# Tuning an antibody against a PqqD family protein

The target is a PqqD family protein from Pseudonocardia, and the sequence used here may be one domain of it. The binding site is a largely hydrophobic surface formed by helices and their neighbouring loops.

Target sequence: MLSVQPKIVEGLDLNELDDGMVVFSESTDTVHHLNHTAAVVLQFCDGTHDADAIAGFVAAAFGLADPPVGATKDCLEALNRQGLVS

The binder is an antibody Fv, the paired heavy-chain and light-chain variable domains.

Starting design: VH: QVQLVQSGAEVKKPGASVKVSCKVSGYTLTDLVIHWVRQAPGKGLEWMGGFLSEAGKAIYAQKFQGRVTMTEDTSTDTAYMELSSLRSEDTAVYYCATLGLKSEERELLGPWGQGTLVTVSS VL: QSVVTQPPSVSAAPGQKVTISCSGSSSNIGSYGVSWYQQLPGTAPKLLIYDNNKRPSGIPDRFSGSKSGTSATLGITGLQTGDEADYYCGTFDSFRFSYVFGGGTKLTVL

A model of the two together, with the target as the first chain:
Amino acid sequence: MLSVQPKIVEGLDLNELDDGMVVFSESTDTVHHLNHTAAVVLQFCDGTHDADAIAGFVAAAFGLADPPVGATKDCLEALNRQGLVS
Amino acid sequence: QVQLVQSGAEVKKPGASVKVSCKVSGYTLTDLVIHWVRQAPGKGLEWMGGFLSEAGKAIYAQKFQGRVTMTEDTSTDTAYMELSSLRSEDTAVYYCATLGLKSEERELLGPWGQGTLVTVSS
Amino acid sequence: QSVVTQPPSVSAAPGQKVTISCSGSSSNIGSYGVSWYQQLPGTAPKLLIYDNNKRPSGIPDRFSGSKSGTSATLGITGLQTGDEADYYCGTFDSFRFSYVFGGGTKLTVL
């Protein structure tokens, strides 16, 4: 179900808020509220990066010895359960 | 050694935008991760975001999402931070800093720019 | 209400030692390297410590760092009047996917 290189699904209406993001799915007629962390991860879901690569970008950005792989994977799984990435 | 030199002080009215520059010398801009940190008068340090040249993307602090844009011009080795819809509480010194790096040379983390005072007054 | 907390001030006499604490959680200090920054009056911050306990070139060994659980500590021995400054801890927070600074600690050398 979740691709090795997740990609945001088509037909989403994304609206940034102060406390995250509201996503409307036209295909399922549903509304989703994403916290900031999910919104950060979602921006890398273009079908060209696996979870380790996304965590690696975060590690590079913040100079981390250990990439946040667990937190990234948890976020991707949650996005997939909501039908926002595949 | 890596040096970060910022543009000069600015005075702005509420509702305006400001764009601060940060010129990098002594290392390749795209191998660093330039972050922006501000400090209101008498207050502590506040992280605003960082630009990851390798991905061509920024990660912004939630508080500034939608108002801040961070970019880089590799032809001039210059990073930029633009903050829009300014309010009086945006009065602060704005710093660029090396808080991130491609993996191998962590000793290169640490340099900060000299700071740019932005004053927002009506 | 800082994600990571520091005492607002500490003081000690020249030649003595002082410690400055930085308290956080498993989403930040408990999982990721802590940095310490010195900000002398009227200047930009300067990195003193990275990865919990490592010193950049040019930082004397009287500055030290350590971490236990979700708490980090900056140690300064042989205090000098030139050490009067504000000191900040900083680290990544995976709950926010953001860098976080402590509120800062003013060191007075009397």
């Amino acid at each position: 179900m979740l691709s090795v290189q997740p990609k945001i699904v088509e037909g989403l209406d994304l609206n940034e808020l102060d406390d995250g993001m509201v996503v409307f799915s036209e295909s399922t007629d549903t509304v989703h509220h994403l916290n900031h962390t999910a919104a950060v991860v979602l921006q890398f879901c273009d079908g060209t990066h696996d979870a380790d690569a996304i965590a690696g970008f975060v590690a590079a950005a913040f100079g981390l010895a250990d990439p946040p792989v667990g937190a990234t994977k948890d976020c991707l799984e949650a996005l997939n359960r909501q039908g926002l990435v595949s | 050694q890596v040096q970060l030199v910022q543009s000069g002080a600015e005075v702005k009215k509420p509702g305006a935008s400001v764009k601060v520059s940060c010129k990098v010398s002594g290392y390749t801009l795209t191998d660093l991760v330039i972050h922006w940190v501000r400090q209101a008068p008498g207050k502590g340090l506040e992280w605003m975001g960082g630009f990851l040249s390798e991905a061509g993307k920024a990660i912004y602090a939630q508080k500034f999402q939608g108002r801040v844009t961070m970019t880089e011009d590799t032809s001039t080795d210059t990073a930029y931070m633009e903050l829009s819809s300014l309010r009086s509480e945006d009065t602060a010194v704005y710093y660029c800093a090396t808080l991130g790096l491609k993996s191998e040379e962590r000793e290169l983390l640490g340099p900060w720019g000299q700071g740019t005072l932005v004053t927002v007054s009506s | 209400q800082s994600v990571v907390t520091q005492p607002p001030s500490v003081s000690a006499a020249p030649g003595q030692k002082v410690t400055i604490s930085c308290s956080g959680s498993s989403s930040n200090i408990g999982s990721y390297g802590v940095s310490w920054y010195q900000q002398l009056p009227g200047t930009a911050p300067k990195l003193l410590i990275y990865d919990n306990n490592k010193r950049p070139s040019g930082i004397p060994d009287r500055f030290s760092g350590s971490k236990s659980g979700t708490s980090a500590t900056l140690g300064i021995t042989g205090l000098q009047t030139g050490d009067e400054a504000d000191y900040y801890c900083g680290t990544f927070d995976s709950f926010r996917f953001s860098y976080v600074f402590g509120g800062g600690t003013k060191l007075t050398v009397l």

Every structure and binding change described here is a computed prediction, with no measurement behind it. Residues are numbered sequentially along each chain, not by an antibody scheme.

At the start, heavy-chain Ile59 lies against target Val40 and Phe62, while light-chain Phe97 covers target Thr37, Val40, Val41, Val58 and Ala71. Each new design is built from the best so far, called the working design, and compared with it.

## 1. Heavy-chain G100R

Heavy-chain G100R versus the starting design is roughly a tie in predicted binding. The glycine, in CDR-H3, only grazes target Gly63, whereas arginine hydrogen-bonds to that residue's backbone. The cost of ordering a long, flexible side chain may cancel the gain, and the substitution is not kept.

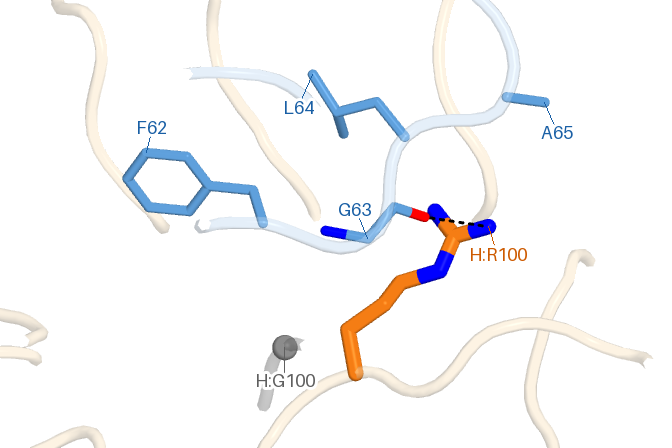
Heavy-chain G100R near target Phe62, Gly63 and Leu64, with the old binder laid onto the new pose, the old side chain gray, the new one orange and target residues blue. In every panel, a dashed line is a polar contact in that particular model; the text goes by what most predictions agree on, which may be fewer bonds.

## 2. Light-chain F97L and Y99R

The light-chain F97L and Y99R variant is predicted to bind more weakly than the working design. In CDR-L3, Leu97 still meets target Thr37 and Val40 but no longer reaches Val41, Val58 or Ala71. Light-chain Arg99 stays against target Phe62 and adds a hydrogen bond to its backbone. Lost hydrophobic coverage is a plausible cause, though the new charge may also matter.

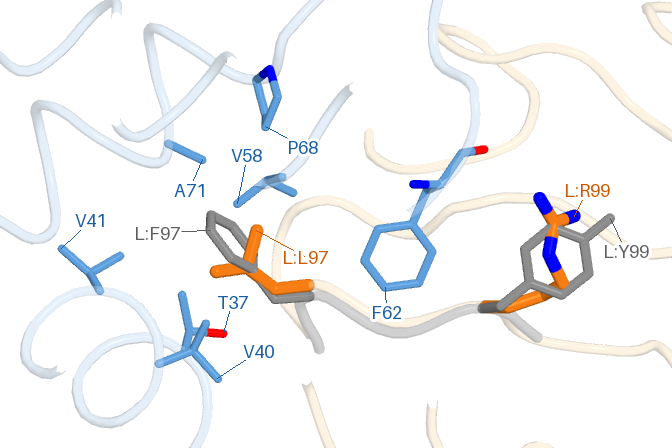
Light-chain F97L and Y99R with target Thr37, Val40, Val41, Val58 and Phe62.

## 3. Heavy-chain I59Y; light-chain Y32S

Modelling places heavy-chain I59Y with light-chain Y32S far below the working design. The isoleucine, in CDR-H2, rests on target Val40 and Phe62, and the tyrosine, in CDR-L1, on target Leu64. The variant has no reliably predicted binding mode, so crowding at one position and a gap at the other remain guesses.

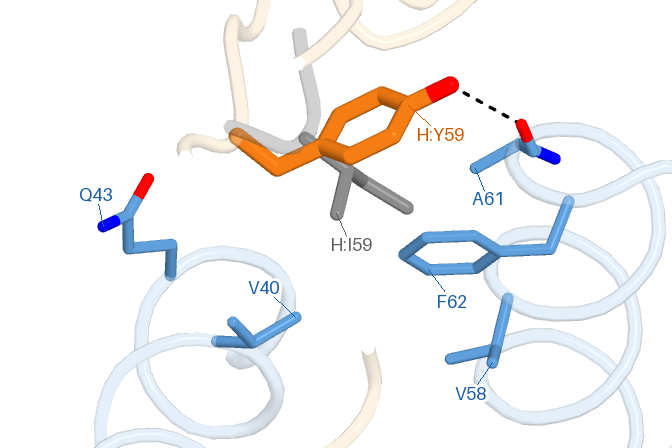
Heavy-chain I59Y with target Val40, Val58 and Phe62.

## 4. Heavy-chain L52V and E54F; light-chain F92L and S98N

Against heavy-chain L52V and E54F with light-chain F92L and S98N, the working design holds a large predicted advantage. Heavy-chain Val52 trades target Phe57 for Ala61, while heavy-chain Phe54 keeps target Phe57 and adds Ala60. Light-chain Leu92 loses target Val58 and Pro68, and light-chain Asn98 remains marginal. Hydrogen bonds to target Gln43 and Thr37 also disappear, suggesting a broadly looser fit.

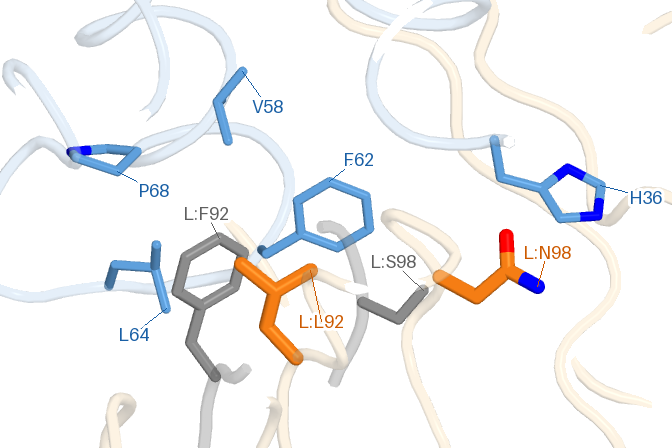
Light-chain F92L and S98N with target His36, Val58, Phe62, Leu64 and Pro68.

## 5. Heavy-chain I59V; light-chain F95Y, F97I and S98L

With heavy-chain I59V and light-chain F95Y, F97I and S98L, expected binding is far weaker than the working design's. The variant cannot be placed with confidence, so its contacts are unknown. Heavy-chain Ile59 and light-chain Phe97 both cover target Val40, and shrinking them together may leave that patch poorly filled.

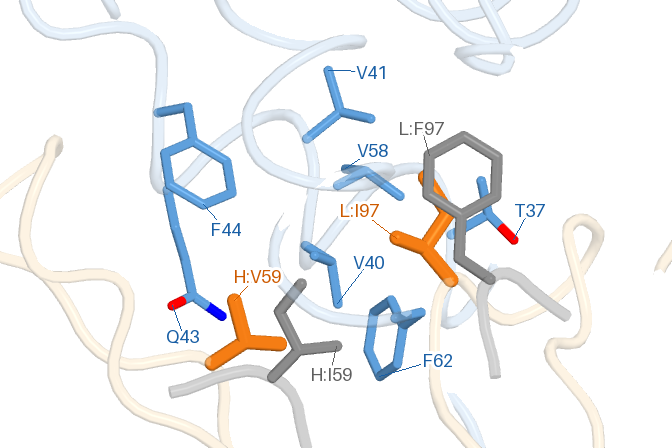
Light-chain F97I and heavy-chain I59V with target Val40, Val41, Val58 and Phe62.

## 6. Heavy-chain I59K; light-chain S94D, R96Y and Y99F

The prediction puts heavy-chain I59K with light-chain S94D, R96Y and Y99F far below the working design, and yields no trustworthy complex. Light-chain Ser94 and Arg96 only skim the target, while light-chain Tyr99 and heavy-chain Ile59 both meet target Phe62. A charged lysine probably suits that oily surface poorly, but its effect is not isolated.

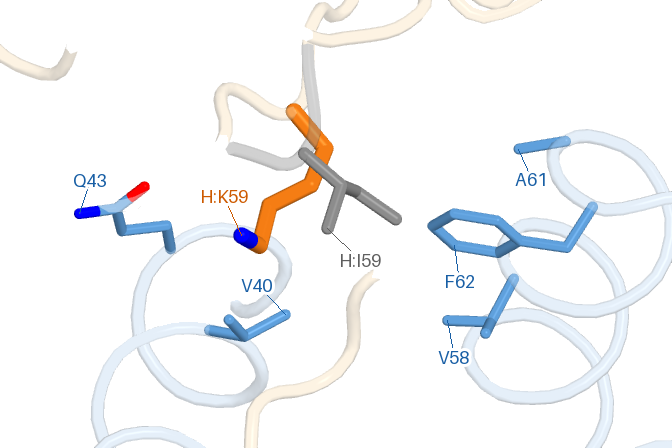
Heavy-chain I59K with target Val40, Gln43 and Phe62.

## 7. Heavy-chain A58S, G100S and L101F; light-chain F97I

Heavy-chain A58S, G100S and L101F with light-chain F97I loses to the working design in predicted binding. On the heavy chain, Ser58 preserves a backbone hydrogen bond to target Gln43 and Phe101 stays peripheral. Heavy-chain Ser100 newly touches target Phe62 and bonds to the backbone of target Ala61. Light-chain Ile97, however, gives up target Val41 and Ala71, which may outweigh those gains.

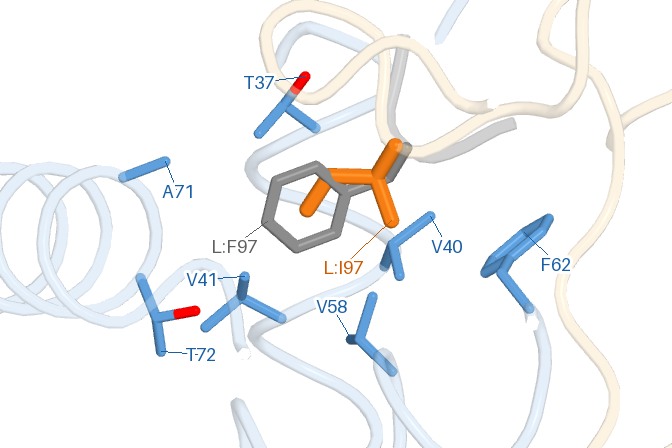
Light-chain F97I with target Thr37, Val40, Val41, Val58 and Ala71.

## 8. Heavy-chain L52I

The heavy-chain L52I variant is predicted to bind more strongly than the working design. This CDR-H2 residue keeps target Phe57 and now also meets Ala61. Nearby, heavy-chain Gln65 gains a hydrogen bond to target Gln43 as heavy-chain Ala58 loses one. Leucine and isoleucine are the same size, so branching closer to the backbone seems to fit this surface better. L52I is carried forward.

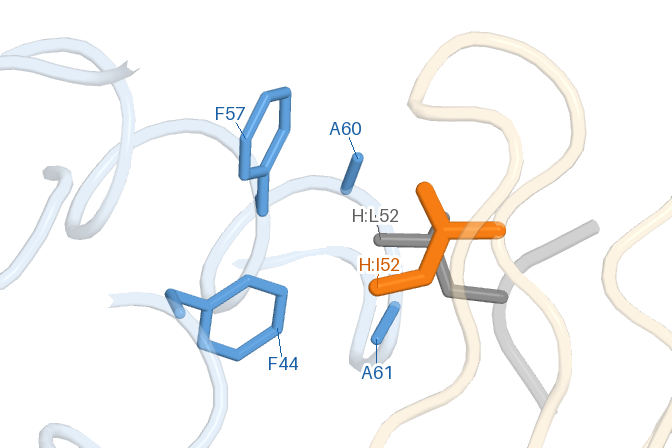
Heavy-chain L52I with target Phe44, Phe57, Ala60 and Ala61.

## 9. Heavy-chain E104Y and L108F; light-chain F92Y and F97W

Modelling ranks heavy-chain E104Y and L108F with light-chain F92Y and F97W above the working design. Neither heavy-chain position has a lasting target contact before or after. Light-chain Tyr92 keeps target Phe62 and Leu64 but loses Val58, and light-chain Trp97 covers the same patch as phenylalanine except target Ala71.

Backbone hydrogen bonds to target Thr37 are lost too, as is the contact between light-chain Tyr99 and target Phe62. A broader ring may fill the valine patch better, but the contacts do not explain the gain. All four substitutions are kept.

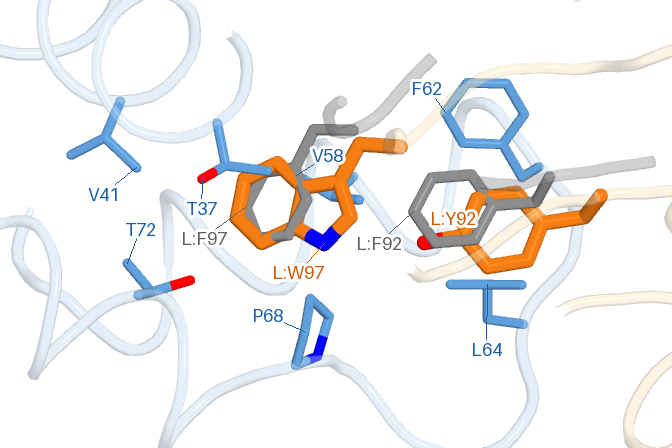
Light-chain F97W and F92Y with target Thr37, Val41, Val58, Phe62 and Leu64.

## 10. Heavy-chain E107K; light-chain R96L

Heavy-chain E107K with light-chain R96L has the predicted advantage over the working design. Before and after, the first position has no stable target contact and the second just brushes target His36. Elsewhere, heavy-chain Tyr104 settles against target Ala60, light-chain Tyr99 regains target Phe62, and heavy-chain Gln62 leaves target Gly20. The benefit therefore looks indirect, and both substitutions join the working design.

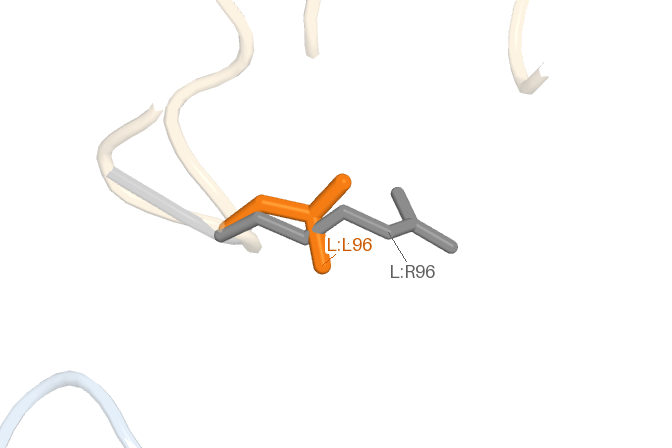
Light-chain R96L, with no target residue close enough to draw.

## 11. Light-chain Y92L and Y99F

With light-chain Y92L and Y99F, computed binding is far weaker than the working design's. The leucine still meets target Phe62 and Leu64, but the phenylalanine nearly loses contact with Phe62. That modest change hardly accounts for so large a drop. The missing ring at 92, the missing hydroxyls or both may be responsible.

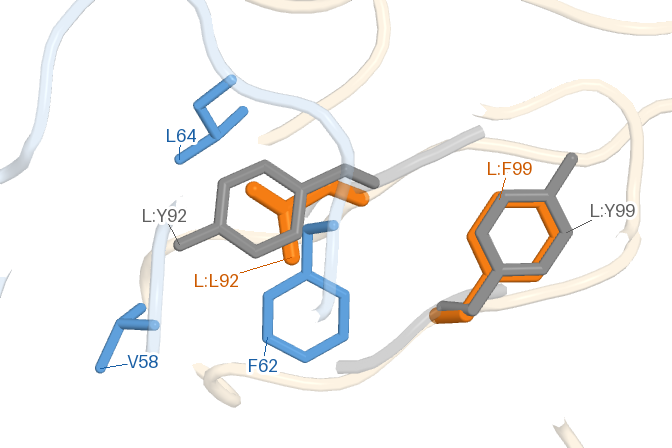
Light-chain Y92L and Y99F with target Val58, Phe62 and Leu64.

## 12. Heavy-chain V33N; light-chain Y92F

The prediction sets heavy-chain V33N with light-chain Y92F far below the working design. In CDR-H1, valine's nonpolar contact with target Ala61 gives way to a hydrogen bond to the backbone of target Ala60. Light-chain Phe92 keeps the tyrosine's partners. Stripping water from asparagine may cost more than its bond returns, although the lost tyrosine hydroxyl could contribute.

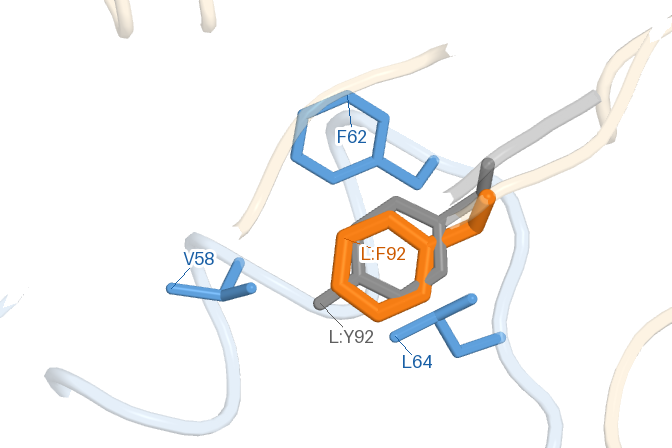
Light-chain Y92F with target Val58, Phe62 and Leu64.

## 13. Heavy-chain V33I, K102R and Y104F; light-chain W97R

Heavy-chain V33I, K102R and Y104F with light-chain W97R trails the working design by a wide predicted margin, and its placement is uncertain. The original heavy-chain residues lie by target Ala61, Gly63 and Ala60, respectively. The likeliest problem is arginine, which brings a charge where tryptophan covers target Val40, Val41 and Val58.

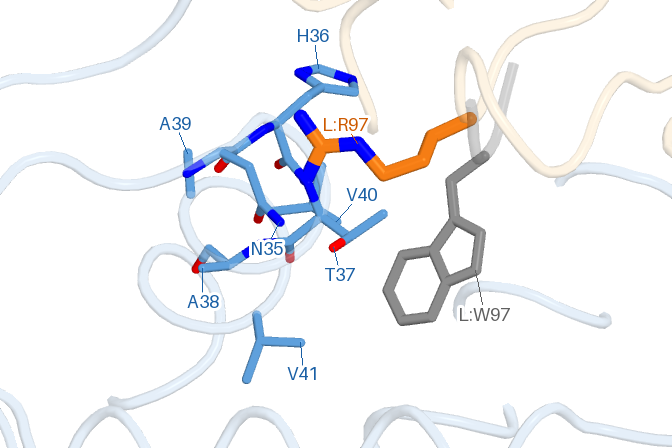
Light-chain W97R near target Thr37, Val40 and Val41, with the variant laid onto the earlier design's pose.

## 14. Heavy-chain E54P; light-chain Y92S, W97S and S98N

The variant with heavy-chain E54P and light-chain Y92S, W97S and S98N is expected to bind far more weakly than the working design. No dependable arrangement emerges. Small, polar serines presumably cannot replace rings that cover the target's valines, Phe62 and Leu64, and proline may distort the binder loop beside target Phe57.

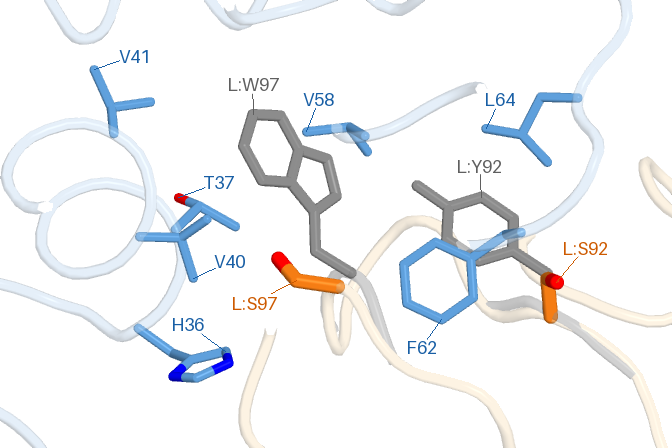
Light-chain W97S and Y92S near target Val40, Val58, Phe62 and Leu64, with the variant laid onto the earlier design's pose.

## 15. Heavy-chain A55V

Modelling places heavy-chain A55V below the working design. The alanine, in CDR-H2, nestles against target Phe44 and Phe57, while valine retains only Phe57. Heavy-chain Glu54 also loses target Phe57, though light-chain Trp97 gains target Thr72. The extra bulk probably nudges the loop out of a snug fit.

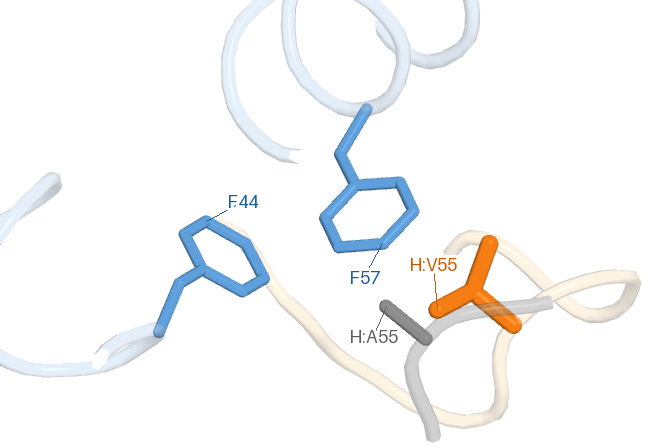
Heavy-chain A55V with target Phe44 and Phe57.

## 16. Heavy-chain E54R and I59N; light-chain Y32W and F95Y

Against heavy-chain E54R and I59N with light-chain Y32W and F95Y, predicted binding strongly favors the working design. The variant's geometry is too uncertain to assign contacts. In the working design, heavy-chain Ile59 sits among target Val40, Phe44, Val58 and Phe62, probably a poor home for asparagine. The other substitutions, beside target Phe57, Leu64 and Thr37, may share the blame.

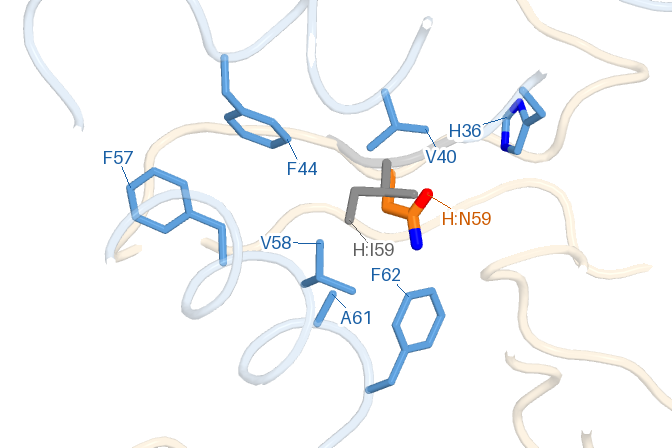
Heavy-chain I59N near target Val40, Phe44, Val58 and Phe62, with the variant laid onto the earlier design's pose.

## The best design overall

Design 10 comes out on top, with predicted binding far better than the start. It carries heavy-chain L52I, E104Y, E107K and L108F, and light-chain F92Y, R96L and F97W.

Final design: VH: QVQLVQSGAEVKKPGASVKVSCKVSGYTLTDLVIHWVRQAPGKGLEWMGGFISEAGKAIYAQKFQGRVTMTEDTSTDTAYMELSSLRSEDTAVYYCATLGLKSYERKFLGPWGQGTLVTVSS VL: QSVVTQPPSVSAAPGQKVTISCSGSSSNIGSYGVSWYQQLPGTAPKLLIYDNNKRPSGIPDRFSGSKSGTSATLGITGLQTGDEADYYCGTYDSFLWSYVFGGGTKLTVL

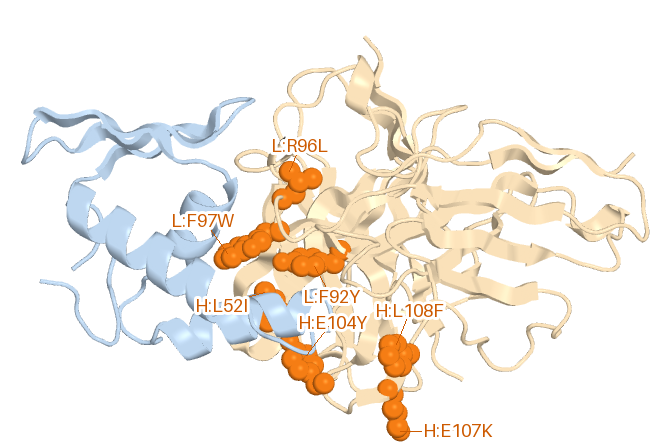
The whole final complex, with the target pale blue, the binder pale orange and side chains that differ from the start as orange spheres.

## What this target wants

The predictions favor closely fitted hydrophobic coverage. At light-chain 97, that means a large aromatic over target Val40, Val41 and Val58, with tryptophan in the best design. Around target Phe62, they favor an aromatic at light-chain 92, tyrosine at light-chain 99 and isoleucine at heavy-chain 59. Every design replacing that isoleucine fares far worse, though none of these positions is changed alone.

Single substitutions give cleaner evidence beside target Phe57, where isoleucine beats leucine at heavy-chain 52 and alanine beats valine at heavy-chain 55. The best design also retains nonpolar heavy-chain Val33 against target Ala61, along with hydrogen bonds from heavy-chain His35 and Gln62 to the target backbone.

The predictions argue against shrinking the central aromatics, crowding heavy-chain 55, or putting charged or small polar side chains on the hydrophobic patch. An added hydrogen bond is no guarantee of better predicted binding here, and shape appears to be the better guide.